# Designing a minibinder against a MarR family regulator

The target was a DNA-binding transcriptional regulator of the MarR family.

Target sequence: MVIEKKINTASVNLKSLDPLDHSLELLHFGFRGLTVEADRFLEARGLSRVHHRILYVIARADAISVGELATTLGVSNQALHRPLSHLFEQTLVQYTREPGRHRFKLLALSDAGAALEAEATERERRTLRDAFANTDADGQDAWRRVMLALAEHLN

Starting binder sequence: SGGPWSDAEDFAPDDMATPQDQKSQKKDAKENIAEAKEYLRALPNATEEEIEYFVKRLDALLARLQSGEINYHEFMNEFEAIVEEIYEVADR

Backbone model:
Amino acid sequence: MVIEKKINTASVNLKSLDPLDHSLELLHFGFRGLTVEADRFLEARGLSRVHHRILYVIARADAISVGELATTLGVSNQALHRPLSHLFEQTLVQYTREPGRHRFKLLALSDAGAALEAEATERERRTLRDAFANTDADGQDAWRRVMLALAEHLN
Amino acid sequence: SGGPWSDAEDFAPDDMATPQDQKSQKKDAKENIAEAKEYLRALPNATEEEIEYFVKRLDALLARLQSGEINYHEFMNEFEAIVEEIYEVADR
Repeated sequence: MVIEKKINTASVNLKSLDPLDHSLELLHFGFRGLTVEADRFLEARGLSRVHHRILYVIARADAISVGELATTLGVSNQALHRPLSHLFEQTLVQYTREPGRHRFKLLALSDAGAALEAEATERERRTLRDAFANTDADGQDAWRRVMLALAEHLN
Repeated sequence: SGGPWSDAEDFAPDDMATPQDQKSQKKDAKENIAEAKEYLRALPNATEEEIEYFVKRLDALLARLQSGEINYHEFMNEFEAIVEEIYEVADR
């Protein structure tokens, strides 16, 4: 009853009829709640969640090519091209060369791209941290186990 | 409409590439080929025979994209494979 009043989507009141249906709804709205602040931040700058994902992977990759990026994201090079081109146009990503291996056309974030990625990701990190404060380490570990089990269906 | 929990669905489908997208992709492909050739020719340990071999393969790959025989995804996959072979020469 109290939980039903906390989820209000534009005058539609959701009800929890079944524990599994409730869990499905929580996964959906929980993800939206996790990402809303980062998405708002990005939207104000003409960017989307797709751009955030690209910046996120590049920031954490050790010398990644465009093809490797597409593979990591699980998308075709065609699907990657437009959003990646936009990031280049905004000077958020750039090419660099890996010393010692002489590889060319490796992706890196510019200083501006790194700052933007960090700001977007920190908004998600803060939201997750606040949510985790409602449980303990065992609860956080249980959540990770469930999420891993769900994610394994992608393979 | 795509569900909010699929990152792959957040990307445009391949069949939604506009003429402008295709033009941009072909321009990018030409630049990739030119840069690979420049890199290859600058390698101190590449033989003239190796340079000719890779240049022919890069030119043929670009021609296949230009003719429509392959799409941009197929082009990039094969391009990356050729570049990995060039790196083997560089690492020698």

The structures and binding effects described here, however plausible, were computed and not measured.

## Trial 1: G3S and Q25F

Mutating the starting binder with G3S and Q25F was predicted to strengthen binding. In the N-terminal loop, G3 had made no stable contact, whereas S3 hydrogen-bonded to the backbone of target T72 and rested against L73. In helix 1, Q25 had lain against target H81, and F25 covered Q78 as well. A serine hydroxyl and a broad aromatic face could each have helped, so neither earned sole credit. The pair became the running best.

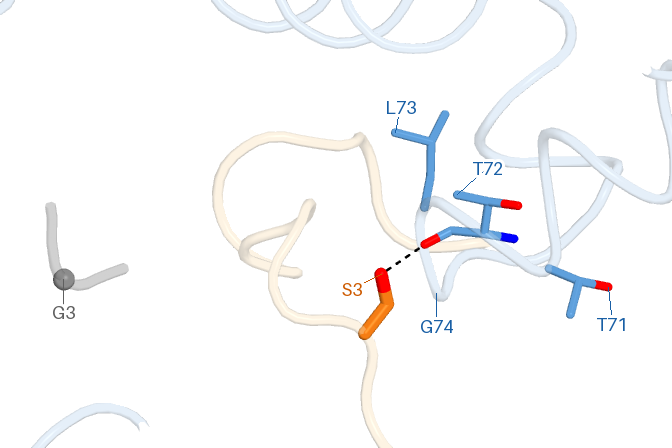
G3S near target T71, T72, L73 and G74, with the old binder laid onto the new pose, the old side chain gray, the new one orange and target residues blue. Here and below, any dashes link polar atoms that lie close in one sampled model; only those that persist from model to model count as bonds in the text.

## Trial 2: D21W and F25N

Together, D21W and F25N were computed to be highly unfavorable and were discarded. The variant could not be placed reliably on the target, leaving only the old contacts to reason from. In helix 1, D21 had formed a salt bridge with target R82, which tryptophan cannot do. Asparagine also lacks the ring that F25 had laid against target Q78 and H81. Either loss might have mattered.

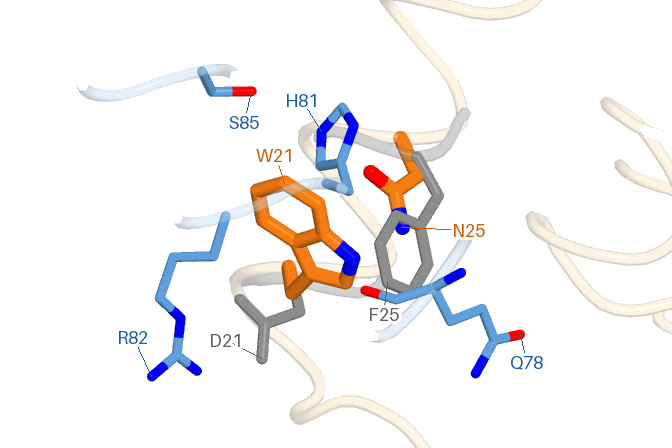
D21W and F25N near target Q78, H81, R82 and S85, with the variant laid onto the earlier pose.

## Trial 3: D14S and Y72A

The combination of D14S and Y72A was predicted to weaken binding greatly and was dropped. No dependable bound structure emerged. The binder's loop residue D14 had hydrogen-bonded to target S76, while Y72 in helix 3 had spread across target N77, Q78 and H81. Serine is shorter than aspartate and uncharged, and alanine removes the whole tyrosine ring, but their effects could not be separated.

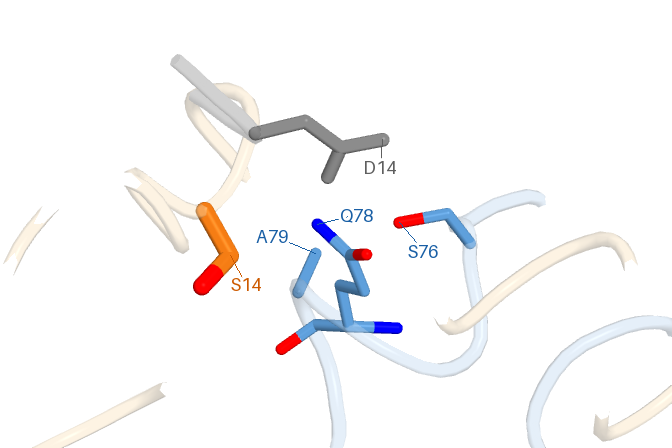
D14S near target S76, Q78 and A79, with the variant laid onto the earlier pose.

## Trial 4: S6V and D7A

Predicted binding was essentially unchanged by the loop mutations S6V and D7A, and the running best stayed. S6 had hydrogen-bonded to the backbone of target L73, whereas V6 held no lasting contact. D7 had only grazed target R53, and A7 merely brushed L73. These loop contacts apparently contributed little.

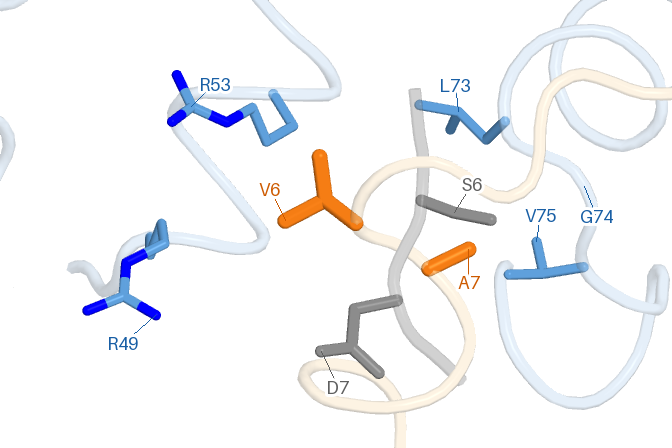
S6V and D7A near target R49, R53, L73, G74 and V75.

## Trial 5: P4R

On its own, P4R was computed to be neutral and was not kept. P4 had skimmed target L154, and R4 skimmed T72 instead, while the binder's S3 slipped off target L73. The arginine found no acidic partner to make use of its charge.

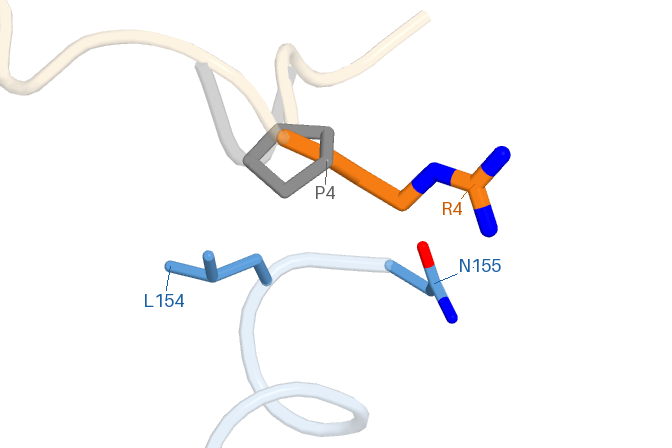
P4R near target L154 and N155.

## Trial 6: E80Q

E80Q left predicted binding about the same and was set aside. In helix 3, E80 had hydrogen-bonded to target S65 and the backbone of G67. The similarly sized but uncharged Q80 made only faint contact with S65, suggesting that these bonds were dispensable. Hydrogen bonds at a protein surface often gain little because water offers alternative partners.

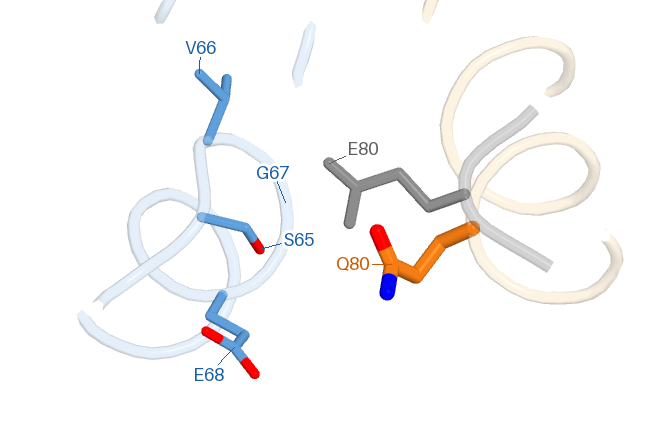
E80Q near target S65, V66, G67 and E68.

## Trial 7: E35R and E80D

Introducing E35R and E80D was predicted to weaken binding, so neither was retained. In helix 1, E35 had formed a salt bridge with target K105. R35 lay against target Y95 and F104, bringing a positive charge near the lysine. The shortened D80 lost its hydrogen bonding to target S65 and G67. Since E80Q had given up the same bonds harmlessly, the charge reversal was the likelier cause, although it was not tested alone.

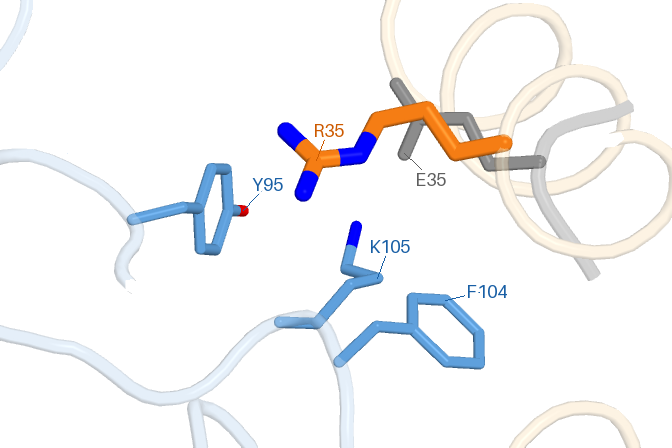
E35R near target Y95, F104 and K105.

## Trial 8: D7E and V83L

The pair D7E and V83L was computed to be neither favorable nor unfavorable and was not adopted. The longer E7 formed a salt bridge with target R49, where D7 had only grazed R53. In helix 3, L83 touched target F104 as V83 had, and the binder's A90 and D91 reached target H102. The added contacts brought no net predicted gain.

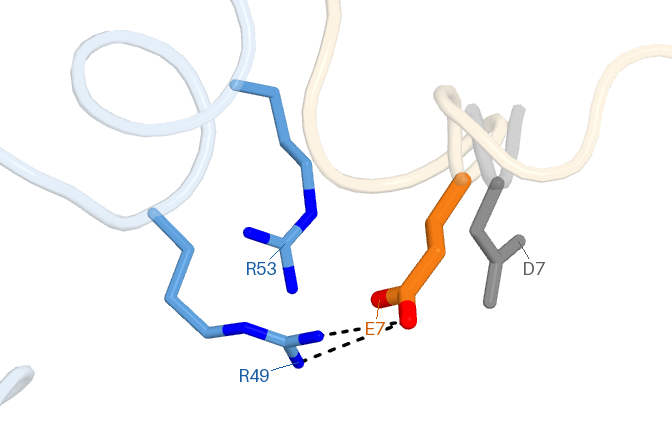
D7E near target R49 and R53.

## Trial 9: D10M

With D10M, predicted binding hardly moved, and the running best stood. The loop residue D10 had paired with the positive charges of target R49 and R53. M10 instead leaned on R49 and V50. Nonpolar contact with the valine and the arginine's hydrocarbon stem may have offset the lost salt bridges.

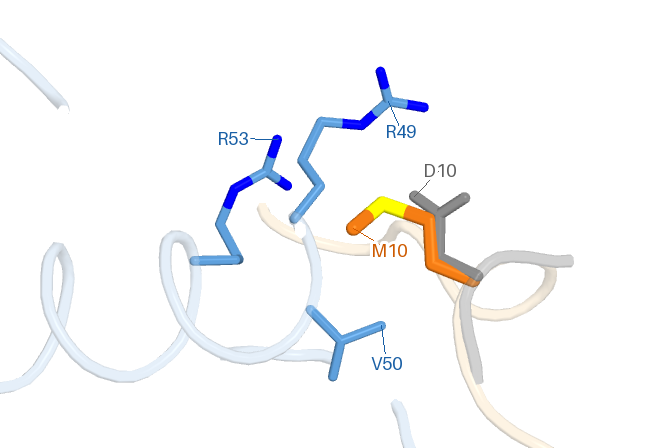
D10M near target R49, V50 and R53.

## Trial 10: D14F and H73Y

D14F with H73Y was predicted to weaken binding sharply and was rejected. F14 exchanged the hydrogen bond to target S76 for contact with V50, A79, R82 and P83. In helix 3, H73 had hydrogen-bonded to target N77, including its backbone, whereas the larger Y73 only rested on S76. The binder's N71 and Y72 also lost interactions with target Q78. The added aromatic bulk may have disrupted the polar fit around target S76 to Q78, though either mutation could have been responsible.

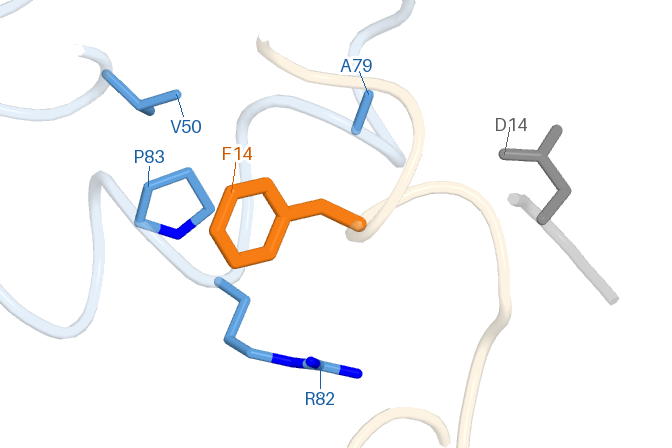
D14F near target V50, A79, R82 and P83, with the old binder laid onto the new pose.

## Trial 11: D28Q and Y87W

Combining D28Q with Y87W was computed to be strongly unfavorable, and the running best was unchanged. The variant's position on the target was too uncertain to interpret. Previously, D28 in helix 1 had touched target H81, and Y87 in helix 3 had lain against target R103 and F104 while hydrogen-bonding to the F104 backbone. Tryptophan is bulkier than tyrosine and lacks its hydroxyl, so it may have fitted poorly, but D28Q could not be excluded.

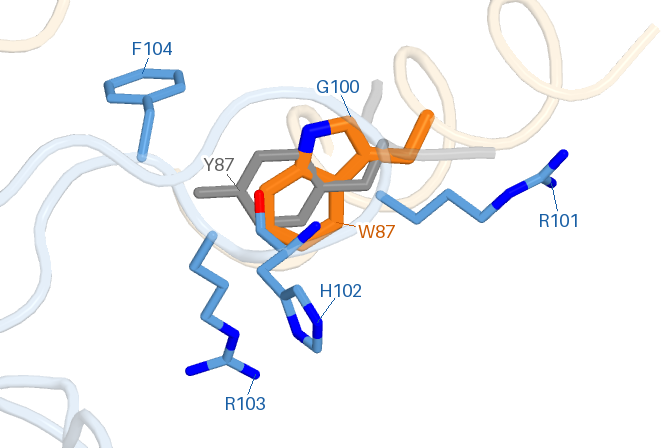
Y87W near the target loop from G100 to F104.

## Trial 12: A36L

The single mutation A36L was predicted to strengthen binding and joined the running best. Both alanine and leucine at this helix 1 position touched target F104, but leucine offers much more nonpolar surface and probably filled the space beside the ring better. Elsewhere, the binder's Y39 gained contact with target R103, and D28 replaced S24 as the hydrogen-bond partner of target H81.

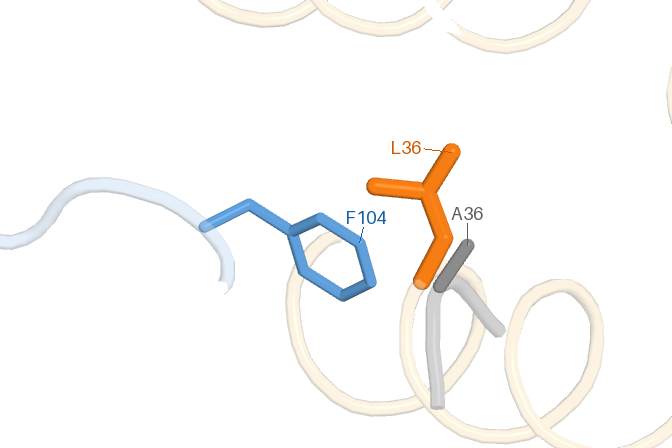
A36L beside target F104.

## Trial 13: P4R and H73N

P4R paired with H73N was computed to be favorable, and both were carried forward. R4 settled against target L154, which proline had only skimmed, while the binder's S3 lost its contacts with target T72 and L73. H73 had hydrogen-bonded to target N77, and the compact amide-bearing N73 bonded to the backbones of N77 and Q78. The neutral result for P4R in trial 5 pointed toward H73N as the source of the gain. However, R4 sat differently here and may have contributed.

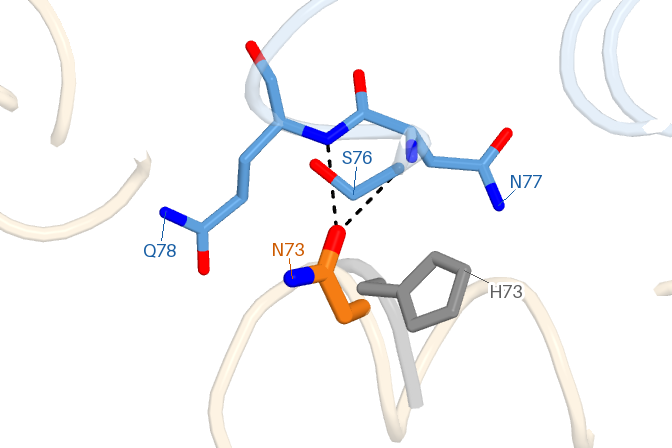
H73N near target S76, N77 and Q78.

## Trial 14: A8F and D28Q

No appreciable change in binding was predicted for A8F and D28Q, which were not kept. In the loop, A8 had brushed target V75, whereas F8 reached target H28, F31 and R32. The binder's W5 moved from target Y56 and V57 to E25, H28 and F29, so the loop traded one surface for another. Q28 still touched target H81 but lost the hydrogen bond. Tolerance of D28Q here made Y87W the stronger suspect in trial 11, though the accompanying mutations differed.

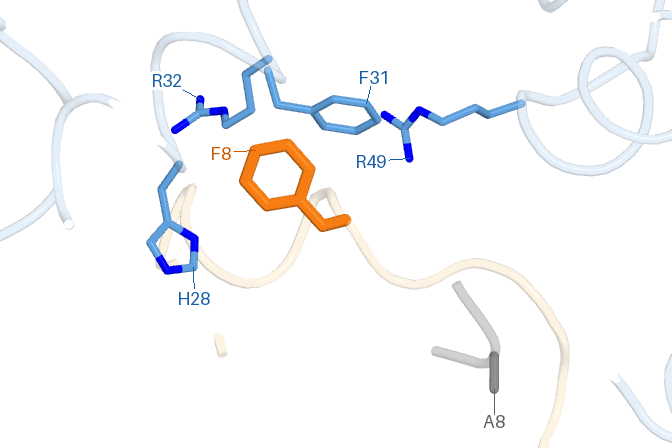
A8F near target H28, F31, R32 and R49, with the old binder laid onto the new pose.

## Trial 15: W5M and A12V

The loop mutations W5M and A12V were computed to be roughly neutral and were left out. W5 had nestled against target Y56, V57, T72 and L73, while M5 only grazed target D39. V12, like A12, lay at the fringe of target A79. The binder shifted, and its S24 and Y39 regained contacts with target H81 and H102, respectively. This may have compensated, but the contacts did not clearly explain why losing the tryptophan cost so little.

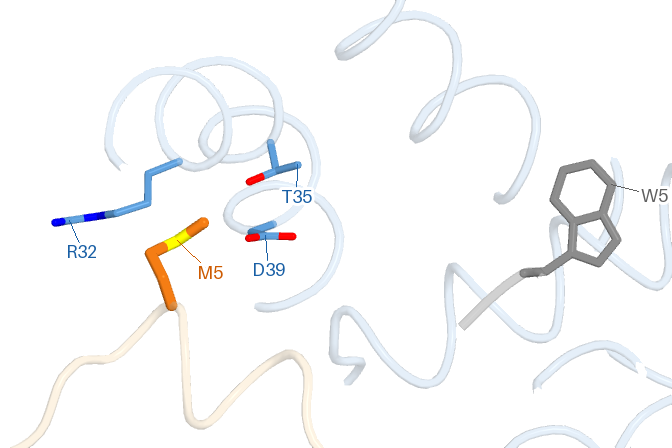
W5M near target R32, T35 and D39, with the old binder laid onto the new pose.

## Trial 16: S3Q and R4T

Predicted binding held steady with S3Q and R4T, as did the running best. S3 had been only loosely associated with target T71 and T72, and Q3 was similarly loose beside L154. T4 gave up the arginine's contact with L154 and skimmed target T71 to G74. The dispensability of R4 further supported H73N as the useful mutation in trial 13.

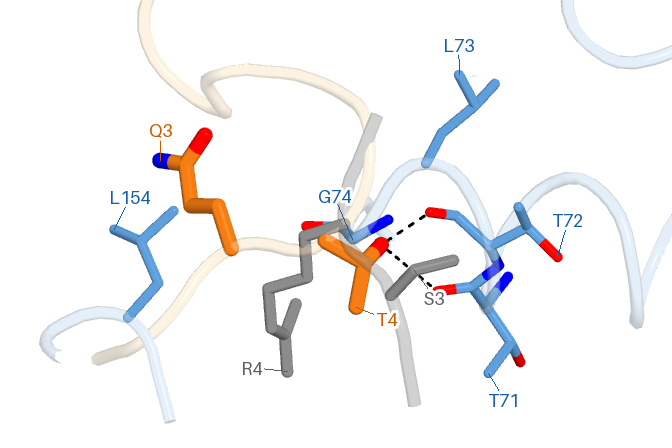
S3Q and R4T near target T71, T72, L73, G74 and L154.

## Trial 17: D14L and Y87F

Making D14L and Y87F together was predicted to weaken binding, and both were discarded. L14 touched target A79, R82 and P83, while the binder's D15 took over the hydrogen bond to target S76. F87 stayed against target R103 and F104 and reached H102, but without a hydroxyl it lost the bond to the F104 backbone. The binder's V83 also came away from target F104. Each mutation removed a polar group, and either could have explained the decline.

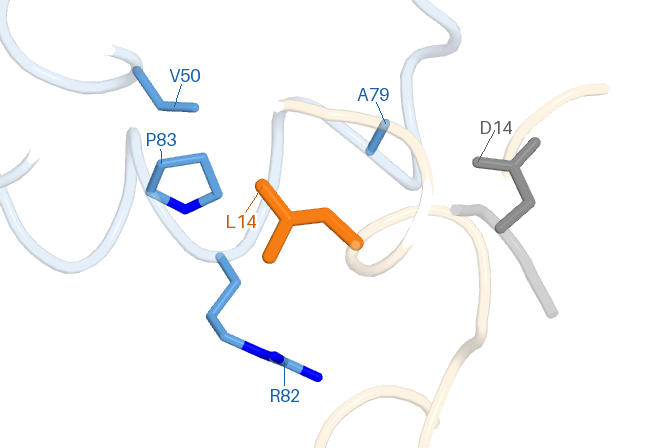
D14L near target V50, A79, R82 and P83, with the old binder laid onto the new pose.

## Trial 18: F11E

F11E was computed to have little effect on binding and was not adopted. The loop residue F11 had covered a nonpolar patch formed by target V50, V75, A79, L80 and P83, whereas E11 only brushed R49. The pose shifted, and the binder's Y39 and Y72 gained interactions with target H102 and Q78, respectively. Losing so much hydrophobic contact would usually be costly, and the contacts did not fully account for this result.

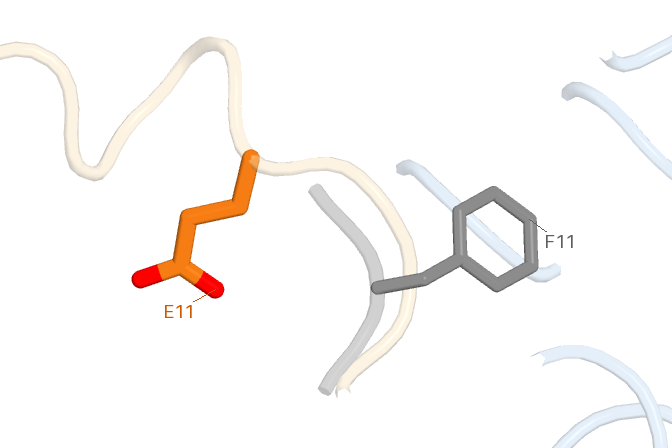
F11E, with the old binder laid onto the new pose and no target residue close enough to be drawn.

## The resulting design

The best design overall came from trial 13 and carried G3S, P4R, Q25F, A36L and H73N. It was predicted to bind much more strongly than the starting binder, with a confidently modelled interface.

Final binder sequence: SGSRWSDAEDFAPDDMATPQDQKSFKKDAKENIAELKEYLRALPNATEEEIEYFVKRLDALLARLQSGEINYNEFMNEFEAIVEEIYEVADR

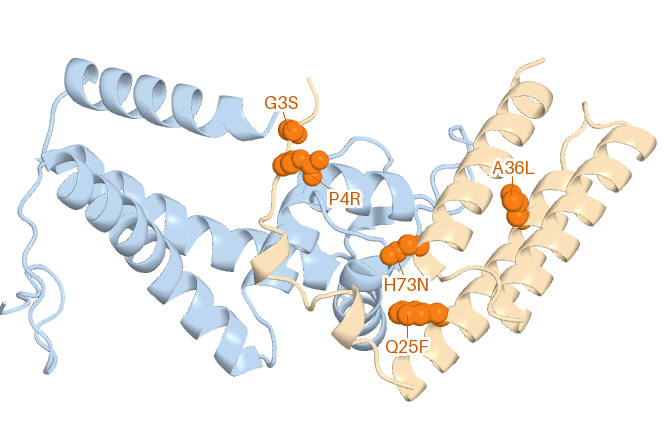
The final complex, with the target pale blue, the binder pale orange and side chains that differ from the start shown as orange spheres.

## What the predictions favor against this target

The predictions favored a binder whose helices 1 and 3 engaged two regions of the target. Around target F104, the clearest preference was for leucine over alanine at binder position 36, with Y39, F79, V83 and Y87 completing the nonpolar surroundings. Tyrosine at position 87 also supplied a hydrogen bond to the target backbone, and E35 complemented target K105.

Around target S76 to R82, the favored design placed the binder's aromatic F25 and Y72 against Q78 and H81, and the small polar N73 against the backbone of N77 and Q78. Binder D14 and D21 provided acidic partners for target S76 and R82. These preferences were less certain because they came from paired mutations.

For the same reason, the changes to avoid were suspects only: a positive charge at binder position 35, a larger ring at 73, loss of the aromatic side chain at 25 or 72, and replacement of D14, D21 or Y87. Binder positions 3 to 12 tolerated many substitutions, even at the extensively contacting W5 and F11, and E80 tolerated glutamine. The predictions therefore favored refining the fit around target F104 and N77 to H81 over adding contacts through the N-terminal loop.